Designing an antibody Fv against ApaG

The target is Protein ApaG: MDNTIEITVKPQYIPEKSDPVRPYHFFAYHITISNKGNNPAQLLSRYWHITDGQGNTEDVHGPGVIGQQPKLAPGESFEYTSFCPLPTPMGFMEGTYRMIDEAGREFDVEIKPFRLVAPQVLN

The starting design, numbered sequentially along each chain: VH: EVQLQQSGPELVKPGASVKVSCKASGYIFISKSFYWVKQSHGKSLEWIGYIHLEIDFTSYNQKFKGKATLTVDKSSSTAFMHLNSLTSEDSAVYYCARFEISVNTIKQYWGQGTSVTVSS VL: DIVLTQSPASLAVSLGQRATISCKASQSVIKNGIDKLNWYQQKPGQPPKLLIYAASNRESAIPARFSGSGSGTDFTLNIHPVQEEDAATYYCQQRLRGPQTFGGGTKLEIK

Folding the sequences together gives this model.
Amino acid sequence: MDNTIEITVKPQYIPEKSDPVRPYHFFAYHITISNKGNNPAQLLSRYWHITDGQGNTEDVHGPGVIGQQPKLAPGESFEYTSFCPLPTPMGFMEGTYRMIDEAGREFDVEIKPFRLVAPQVLN
Amino acid sequence: EVQLQQSGPELVKPGASVKVSCKASGYIFISKSFYWVKQSHGKSLEWIGYIHLEIDFTSYNQKFKGKATLTVDKSSSTAFMHLNSLTSEDSAVYYCARFEISVNTIKQYWGQGTSVTVSS
Amino acid sequence: DIVLTQSPASLAVSLGQRATISCKASQSVIKNGIDKLNWYQQKPGQPPKLLIYAASNRESAIPARFSGSGSGTDFTLNIHPVQEEDAATYYCQQRLRGPQTFGGGTKLEIK
């Protein structure tokens, strides 16, 4: 239970890839996964629960992130950017990463919920 | 282990307001939202809306905008639904619910329901 | 709004026989190959209890005599063999598009 994996997320609205008339709202999110623990861990899979501004949900599950299963030594970080289109100008994501330690023990790491918000909605 | 405890029944007069509470025990990674549902006597269920416990995100069924206001207290893991300007059409049992979602399973936790009766 | 029409409104089924309940959606409720349709059981004075999610997946505590089938717009809940404790009202629910909506319900009686 000493697996300390920290997740930080920086979302960003991408106006040039969005079309509010369709509607289609394109968000990027940049994730940093940091091993703050004392043991190596490898990311196996991801799970996202995505909710839009109308309460519609979508679940996404797959191996790795961006086609990779990074192995993180103590003190190492992995960064990546991915995308989430929504039919509404706001929503949120929350999820988990499935990790594995050196003993072959799998464990889930929570990805705290974060908002996806187009700038005009904030105003 | 996860349980939702709702506040007790309410008997109120037309034009009044009522605040229903829903306290959650236990921790759920996904989802952190509280869902609210109305069921009038002898009728089907109607989705009212949801509110996220940890982030500022609320969504309403358009039918209930202006009637219901959802709030949360994160420190006590309690969701609240405020119903204003009550009429006899608001008399119903109101449920809160939370979902525990994983890759292979979905579990739902429902409060016991709160009866709201609006009478003159 | 997506309208869910359940049929029949009520039915009486002999102990040990098959109960078949239909739910028809006014629009398709499938996304990415997953039907966003649930089935619930509700007894008087109790909250709804999830039986089936994603059209055909039983919730972990639900006995195998409950099964769901269908896709897109046409869905079926089957109960076989019907037991005494299955007397209840059954609802379908779509979760594809807000507002989430429920069917009108089907009351099952054991005869």
């Amino acid at each position: 239970m000493d697996n300390t994996i920290e997740i930080t997320v920086k979302p960003q609205y991408i106006p040039e890839k969005s079309d509010p008339v369709r509607p289609y709202h394109f968000f990027a999110y940049h994730i940093t996964i940091s091993n703050k623990g004392n043991n190596p861990a490898q990311l196996l899979s991801r799970y996202w629960h995505i909710t839009d501004g109308q309460g519609n949900t979508e679940d996404v599950h797959g191996p790795g992130v961006i086609g990779q299963q990074p192995k993180l030594a103590p003190g190492e970080s992995f960064e990546y950017t991915s995308f989430c289109p929504l039919p509404t100008p706001m929503g949120f994501m929350e999820g988990t990463y499935r990790m594995i330690d050196e003993a072959g023990r799998e464990f889930d790491v929570e990805i705290k919920p974060f908002r996806l918000v187009a700038p005009q909605v904030l105003n | 282990e996860v349980q939702l405890q709702q506040s007790g029944p309410e008997l109120v007069k037309p034009g009044a307001s009522v605040k229903v509470s829903c306290k959650a025990s236990g921790y759920i990674f996904i989802s952190k939202s509280f869902y609210w549902v109305k069921q009038s006597h002898g009728k089907s269920l109607e989705w009212i809306g949801y509110i996220h416990l940890e982030i500022d995100f609320t969504s309403y069924n358009q039918k209930f905008k202006g009637k219901a206001t959802l709030t949360v207290d994160k420190s006590s893991s309690t969701a609240f639904m405020h119903l204003n300007s009550l009429t006899s059409e608001d008399s119903a049992v109101y449920y809160c619910a939370r979902f525990e979602i994983s890759v292979n399973t979905i579990k739902q936790y429902w409060g016991q329901g709160t009866s709201v009766t609006v009478s003159s | 709004d997506i309208v869910l029409t359940q049929s029949p409104a009520s039915l009486a089924v002999s102990l040990g026989q098959r109960a078949t309940i239909s739910c028809k959606a006014s629009q398709s409720v499938i996304k990415n190959g997953i039907d966003k349709l649930n089935w619930y059981q509700q007894k008087p004075g109790q909250p709804p209890k999830l039986l089936i999610y994603a059209a055909s997946n039983r919730e972990s505590a639900i006995p195998a005599r409950f099964s769901g089938s269908g896709s897109g717009t046409d869905f079926t809940l089957n109960i076989h063999p019907v037991q005494e404790e299955d007397a209840a009202t059954y609802y379908c629910q779509q979760r594809l598009r807000g507002p989430q909506t429920f069917g009108g319900g089907t009351k099952l009686e054991i005869k």

All structures and binding outcomes here are computed predictions, untested by experiment.

Q: What does the first step, heavy-chain S33Y/I55F/S102R, do to the starting design?

A: It is predicted to boost binding, and the result becomes the working design. S33 only grazes target F92, whereas Y33 lies against target H49, F92 and E94 and hydrogen-bonds to T51. F55 keeps the isoleucine's contacts with target F92, P113 and R115 and adds F114. R102 forms a salt bridge with target D108, where serine has no steady partner. Fuller aromatic packing and charge pairing plausibly both help, but the pose also shifts, and no edit can be credited alone.

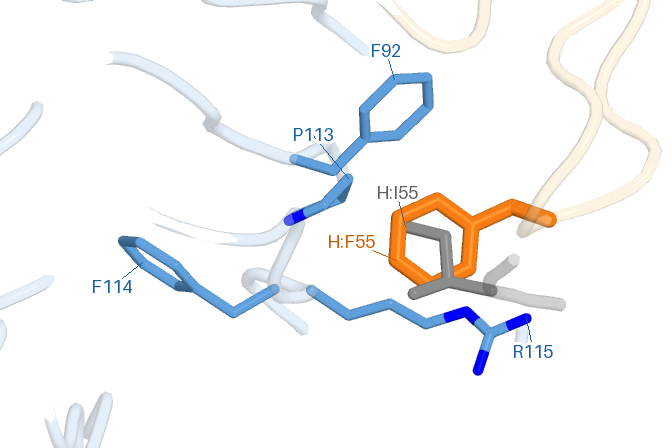
Heavy-chain I55F, with the old side chain in gray, the new in orange, and target F92, P113, F114 and R115 in blue. These views use one predicted model apiece and draw its polar contacts as dashes; the discussion ignores those that don't recur across predictions.

Q: How does the working design respond to heavy-chain F29L/Y33R/F57Y?

A: Predicted affinity decreases sharply, and the edits are dropped. No reliable complex emerges, so only the old contacts offer clues: F29 rests on target D108, V109 and E110, while heavy-chain Y33 and F57 both meet target F92. A charged arginine may fit poorly against that ring.

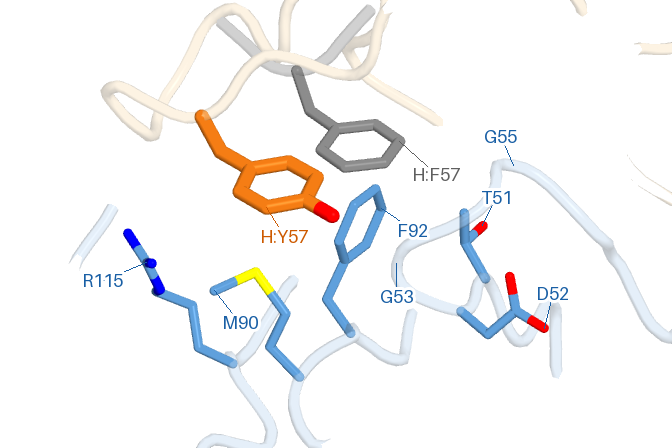
Heavy-chain F57Y beside target T51, G53, G55 and F92.

Q: What about heavy-chain Y33N/F57D/I101S?

A: Computed binding goes down steeply, and the antibody cannot be placed with confidence. Small polar groups replace two rings around target F92 and an isoleucine that covers target Y47, G95 and T96. Losing so much nonpolar surface is a likely cause.

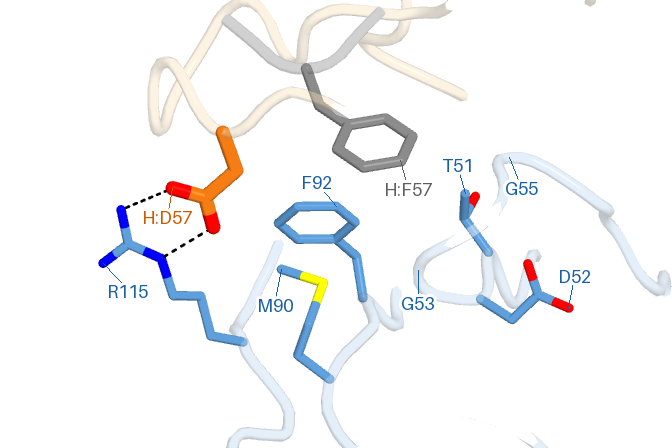
Heavy-chain F57D near target T51, D52 and F92.

Q: Suppose heavy-chain H52Y/F57M comes with light-chain R95K?

A: The variant comes out far behind in the prediction, without a dependable binding mode. In the working design, heavy-chain H52 touches target F92 and P113 and hydrogen-bonds to E94, while light-chain R95 pairs with target D59. The longer tyrosine and shorter lysine may miss those polar partners.

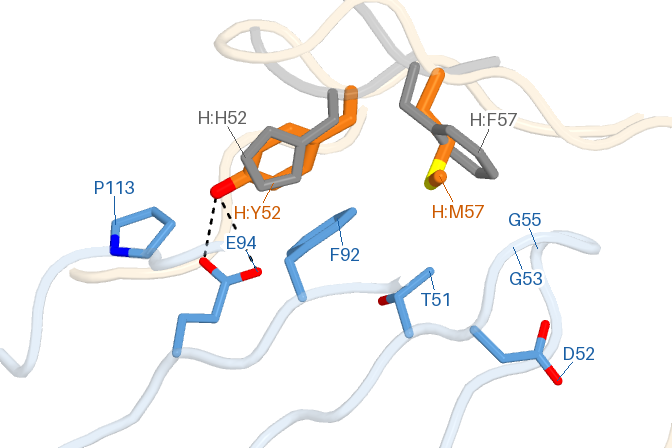
Heavy-chain H52Y/F57M with target G53, F92, E94 and P113.

Q: Where does heavy-chain F29K/K32Y/Y33E lead?

A: It underperforms in silico. K29 loses the phenylalanine's hold on target D108, V109 and E110, although heavy-chain Y32 gains a hydrogen bond to target E110. E33 hydrogen-bonds to target H49 but gives up target F92 and brings a negative charge close to E94. Lost packing and repulsion probably outweigh the new bonds.

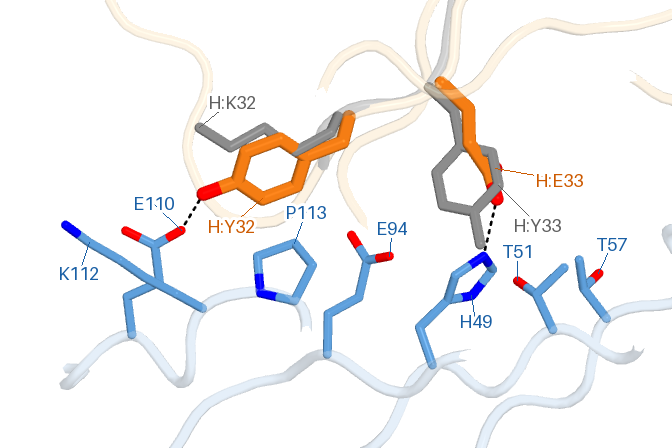
Heavy-chain K32Y/Y33E among target H49, E94, E110 and P113.

Q: How does heavy-chain S31N/H52F/F57H fare?

A: It is predicted to diminish binding greatly, and the antibody's placement is uncertain. S31 has little contact to lose. Phenylalanine at 52 cannot make the histidine's hydrogen bond to target E94, and histidine at 57 offers target F92 a smaller, more polar ring. The two rings do not appear interchangeable.

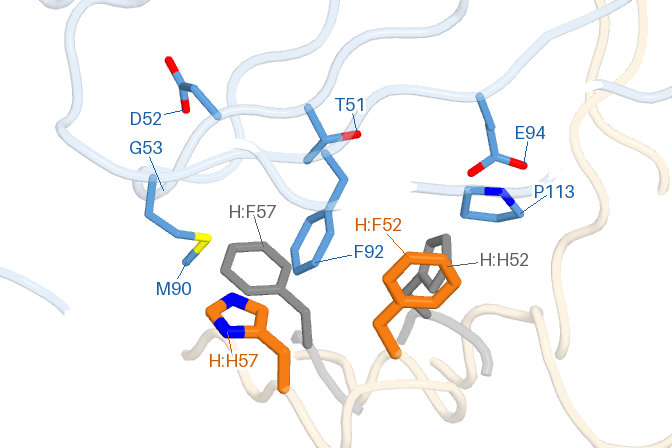
Heavy-chain H52F/F57H next to target F92, E94 and P113.

Q: What follows from heavy-chain Y50D/F57Y/N104Q?

A: Predicted affinity decreases markedly, leaving no trustworthy structure. Y50 normally lies along target G55 and T57 and hydrogen-bonds to the G55 backbone. A short, charged aspartate is unlikely to do the same, though the accompanying edits may share the blame.

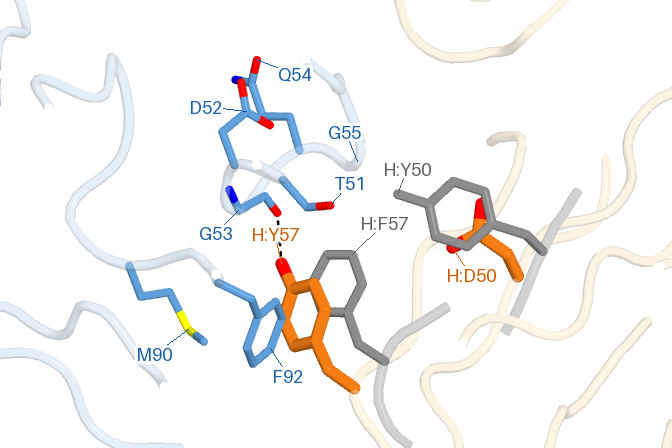
Heavy-chain Y50D/F57Y alongside target D52, G53, G55 and F92.

Q: And heavy-chain F55E/I101L with light-chain R95T?

A: Computed binding goes down. Heavy-chain E55 gains a salt bridge and a backbone hydrogen bond to target R115 but loses F114. Heavy-chain L101 stays on target Y47, trading G95 and T96 for H49 and E94. Light-chain T95 gives up the salt bridge to target D59. The new charge pair apparently does not repay the losses.

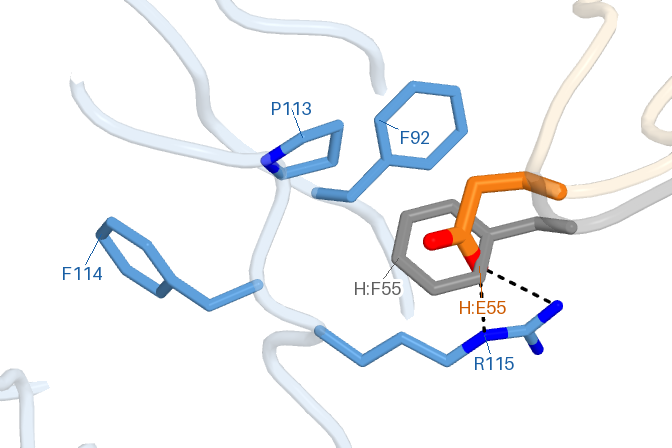
Heavy-chain F55E facing target F92, P113, F114 and R115.

Q: What happens when heavy-chain S31D/R102Y joins light-chain K36R?

A: The variant underperforms badly in silico and yields no convincing complex. Heavy-chain S31 and light-chain K36 make only glancing contacts, but heavy-chain R102 holds a salt bridge to target D108 that tyrosine cannot form. Aspartate at heavy-chain 31 could also repel target E94. Both heavy-chain edits make the antibody more negative, which probably suits this acidic surface poorly.

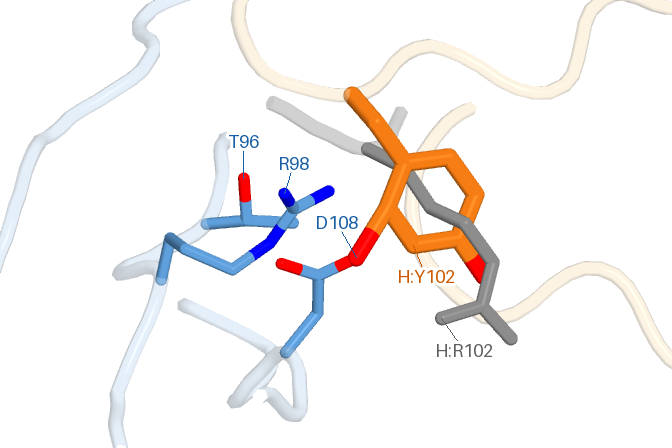
Heavy-chain R102Y near target T96, R98 and D108.

Q: What is the effect of heavy-chain Y27V/Y35F/Y50W?

A: This step comes out behind in the prediction. Position 27 has no steady contact either way, and F35 loses only a faint touch on target H49. W50 keeps the hydrogen bond to the target G55 backbone while moving from target T57 to T51. These modest changes do not clearly explain the result.

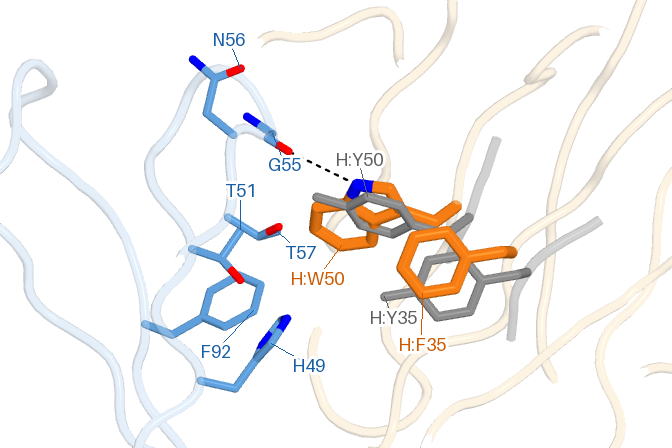
Heavy-chain Y35F/Y50W with target H49, T51, G55 and T57.

Q: How does heavy-chain K32L/Y50Q/I101M compare with the working design?

A: It is predicted to diminish binding severely. L32 loses the backbone hydrogen bond to target E94 and the contact with P113. Q50 merely brushes target G55, where tyrosine both packs and hydrogen-bonds. M101 keeps target Y47 and reaches H49, but lets go of G95 and T96. Weakening three attachment points together likely outweighs the backbone hydrogen bonds gained elsewhere.

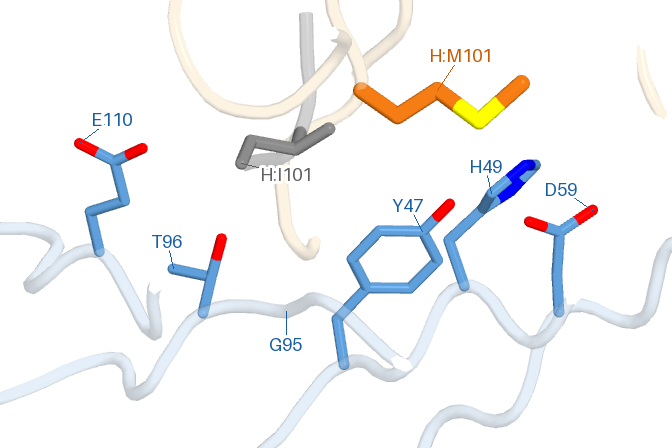
Heavy-chain I101M beside target Y47, H49, G95 and T96.

Q: What comes of heavy-chain F55V/N104H with light-chain R95K?

A: Computed binding goes down a long way. Heavy-chain V55 reaches only target P113, leaving F92, F114 and R115. Light-chain K95 keeps a positive charge yet loses the salt bridge to target D59, and heavy-chain 104 remains marginal. Valine seems too small for its patch, and lysine seems to lack arginine's reach.

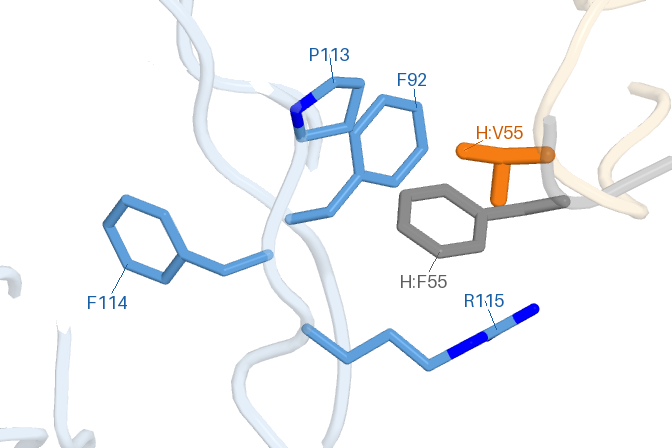
Heavy-chain F55V with target F92, P113, F114 and R115.

Q: Where does heavy-chain Y33N/F57E/R102K land?

A: Predicted affinity decreases. N33 preserves the hydrogen bond to target T51 but none of the ring's packing against H49, F92 and E94. E57 still meets target F92 and finds a salt bridge with R115, while heavy-chain K102 retains the pairing with target D108. Since these polar links survive or appear, lost aromatic packing is the likelier cause.

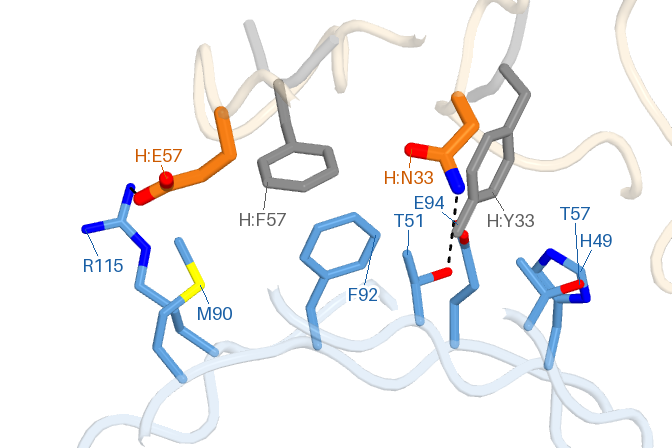
Heavy-chain Y33N/F57E among target H49, T51, F92 and R115.

Q: What does heavy-chain Y27F/S31R/I101T bring?

A: Computed binding stays about level, and the working design is unchanged. F27 has no steady partner. Where serine only skims target E94, heavy-chain R31 hydrogen-bonds to target Y47, leans on H49 and pairs with D59. T101 keeps target Y47 and the backbone hydrogen bond to T96, exchanging some packing for another hydrogen bond to T96. Extra polar contacts bring no net gain, perhaps because those groups must first shed water.

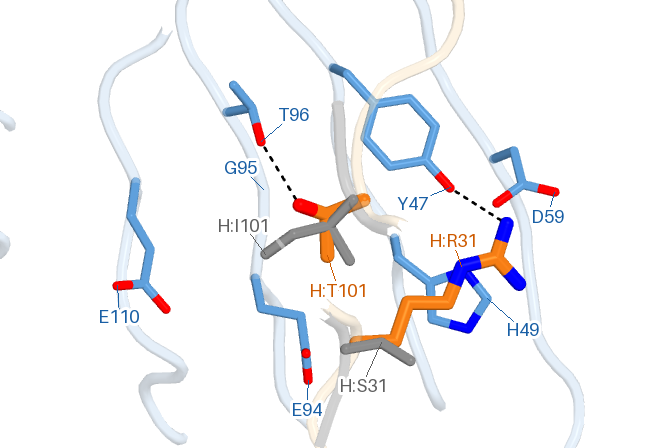
Heavy-chain S31R/I101T next to target Y47, H49, D59 and T96.

Q: And heavy-chain I101L with light-chain K31R/G98V?

A: It comes out ahead in the prediction and becomes the working design. Heavy-chain L101 again covers target Y47, H49 and E94, this time keeping the backbone hydrogen bond to T96. Light-chain R31 retains the lysine's salt bridge to target E58 and adds packing against it. Light-chain V98 settles on target G55 and N56, with a backbone hydrogen bond to N56, which glycine hardly reaches. The added surface plausibly helps, even though heavy-chain R102 now sits near the like charge of target R98. Because I101L also appears in an earlier losing step, it is no guarantee by itself.

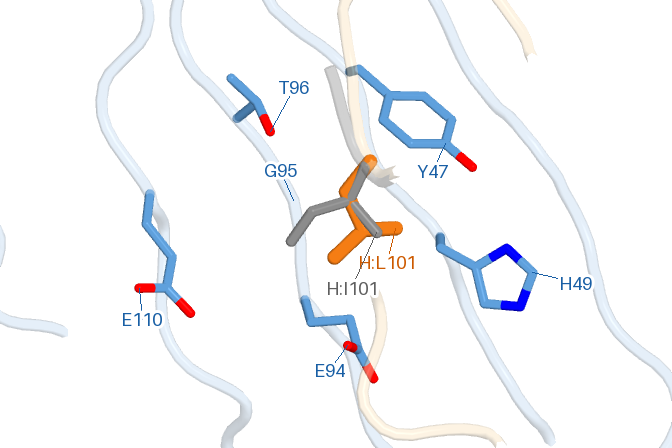
Heavy-chain I101L alongside target Y47, H49, E94 and T96.

Q: How does the working design take heavy-chain L53P/N104I/T105K?

A: The variant underperforms in silico and is set aside. I104 loses the asparagine's backbone hydrogen bond to target H61, while heavy-chain 53 and 105 have little or no contact before or after. Elsewhere, heavy-chain K32 and Y33 lose contacts with target E94, and K32 also leaves target P113. Proline may reshape its loop and disturb the neighboring one, but its part cannot be separated out.

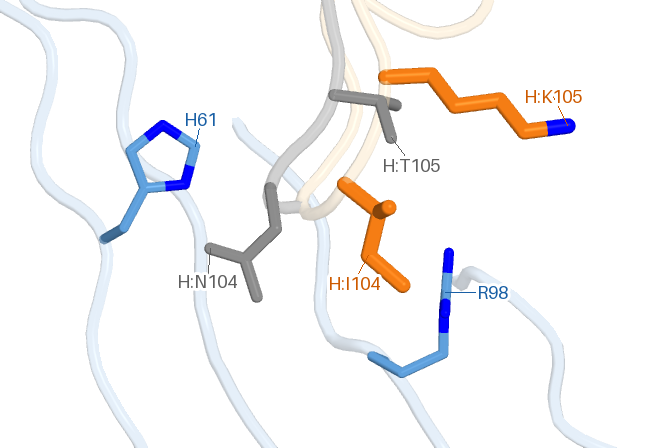
Heavy-chain N104I/T105K near target H61 and R98.

The best design overall carries heavy-chain S33Y/I55F/I101L/S102R and light-chain K31R/G98V. It far outperforms the start in silico, with a confidently predicted interface.

Its sequence is: VH: EVQLQQSGPELVKPGASVKVSCKASGYIFISKYFYWVKQSHGKSLEWIGYIHLEFDFTSYNQKFKGKATLTVDKSSSTAFMHLNSLTSEDSAVYYCARFELRVNTIKQYWGQGTSVTVSS VL: DIVLTQSPASLAVSLGQRATISCKASQSVIRNGIDKLNWYQQKPGQPPKLLIYAASNRESAIPARFSGSGSGTDFTLNIHPVQEEDAATYYCQQRLRVPQTFGGGTKLEIK

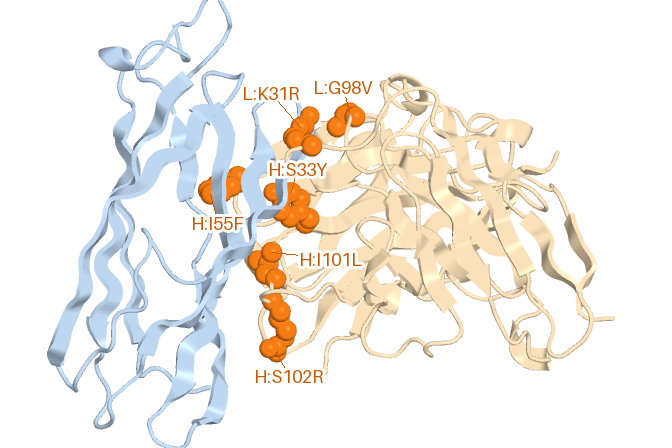
The whole final complex, with the target in pale blue, the antibody in pale orange, and side chains that differ from the start as orange spheres.

The predictions favor a cluster of rings around target F92: heavy-chain Y33, H52, F55 and F57, with Y33 and H52 also hydrogen-bonding to target T51 and E94, respectively. Around this core they favor heavy-chain F29 on target D108 to E110, heavy-chain Y50 and light-chain V98 by target G55, and a medium-sized side chain such as leucine at heavy-chain 101 on target Y47. Positive side chains at heavy-chain 102 and light-chain 31 and 36 meet target D108, E58 and D59, in that order.

They disfavor shrinking the core rings or trading them for charges, even when a new salt bridge results, as well as placing acids near target E94 or replacing light-chain R95. Every step combines several edits, so these preferences are inferences from combinations.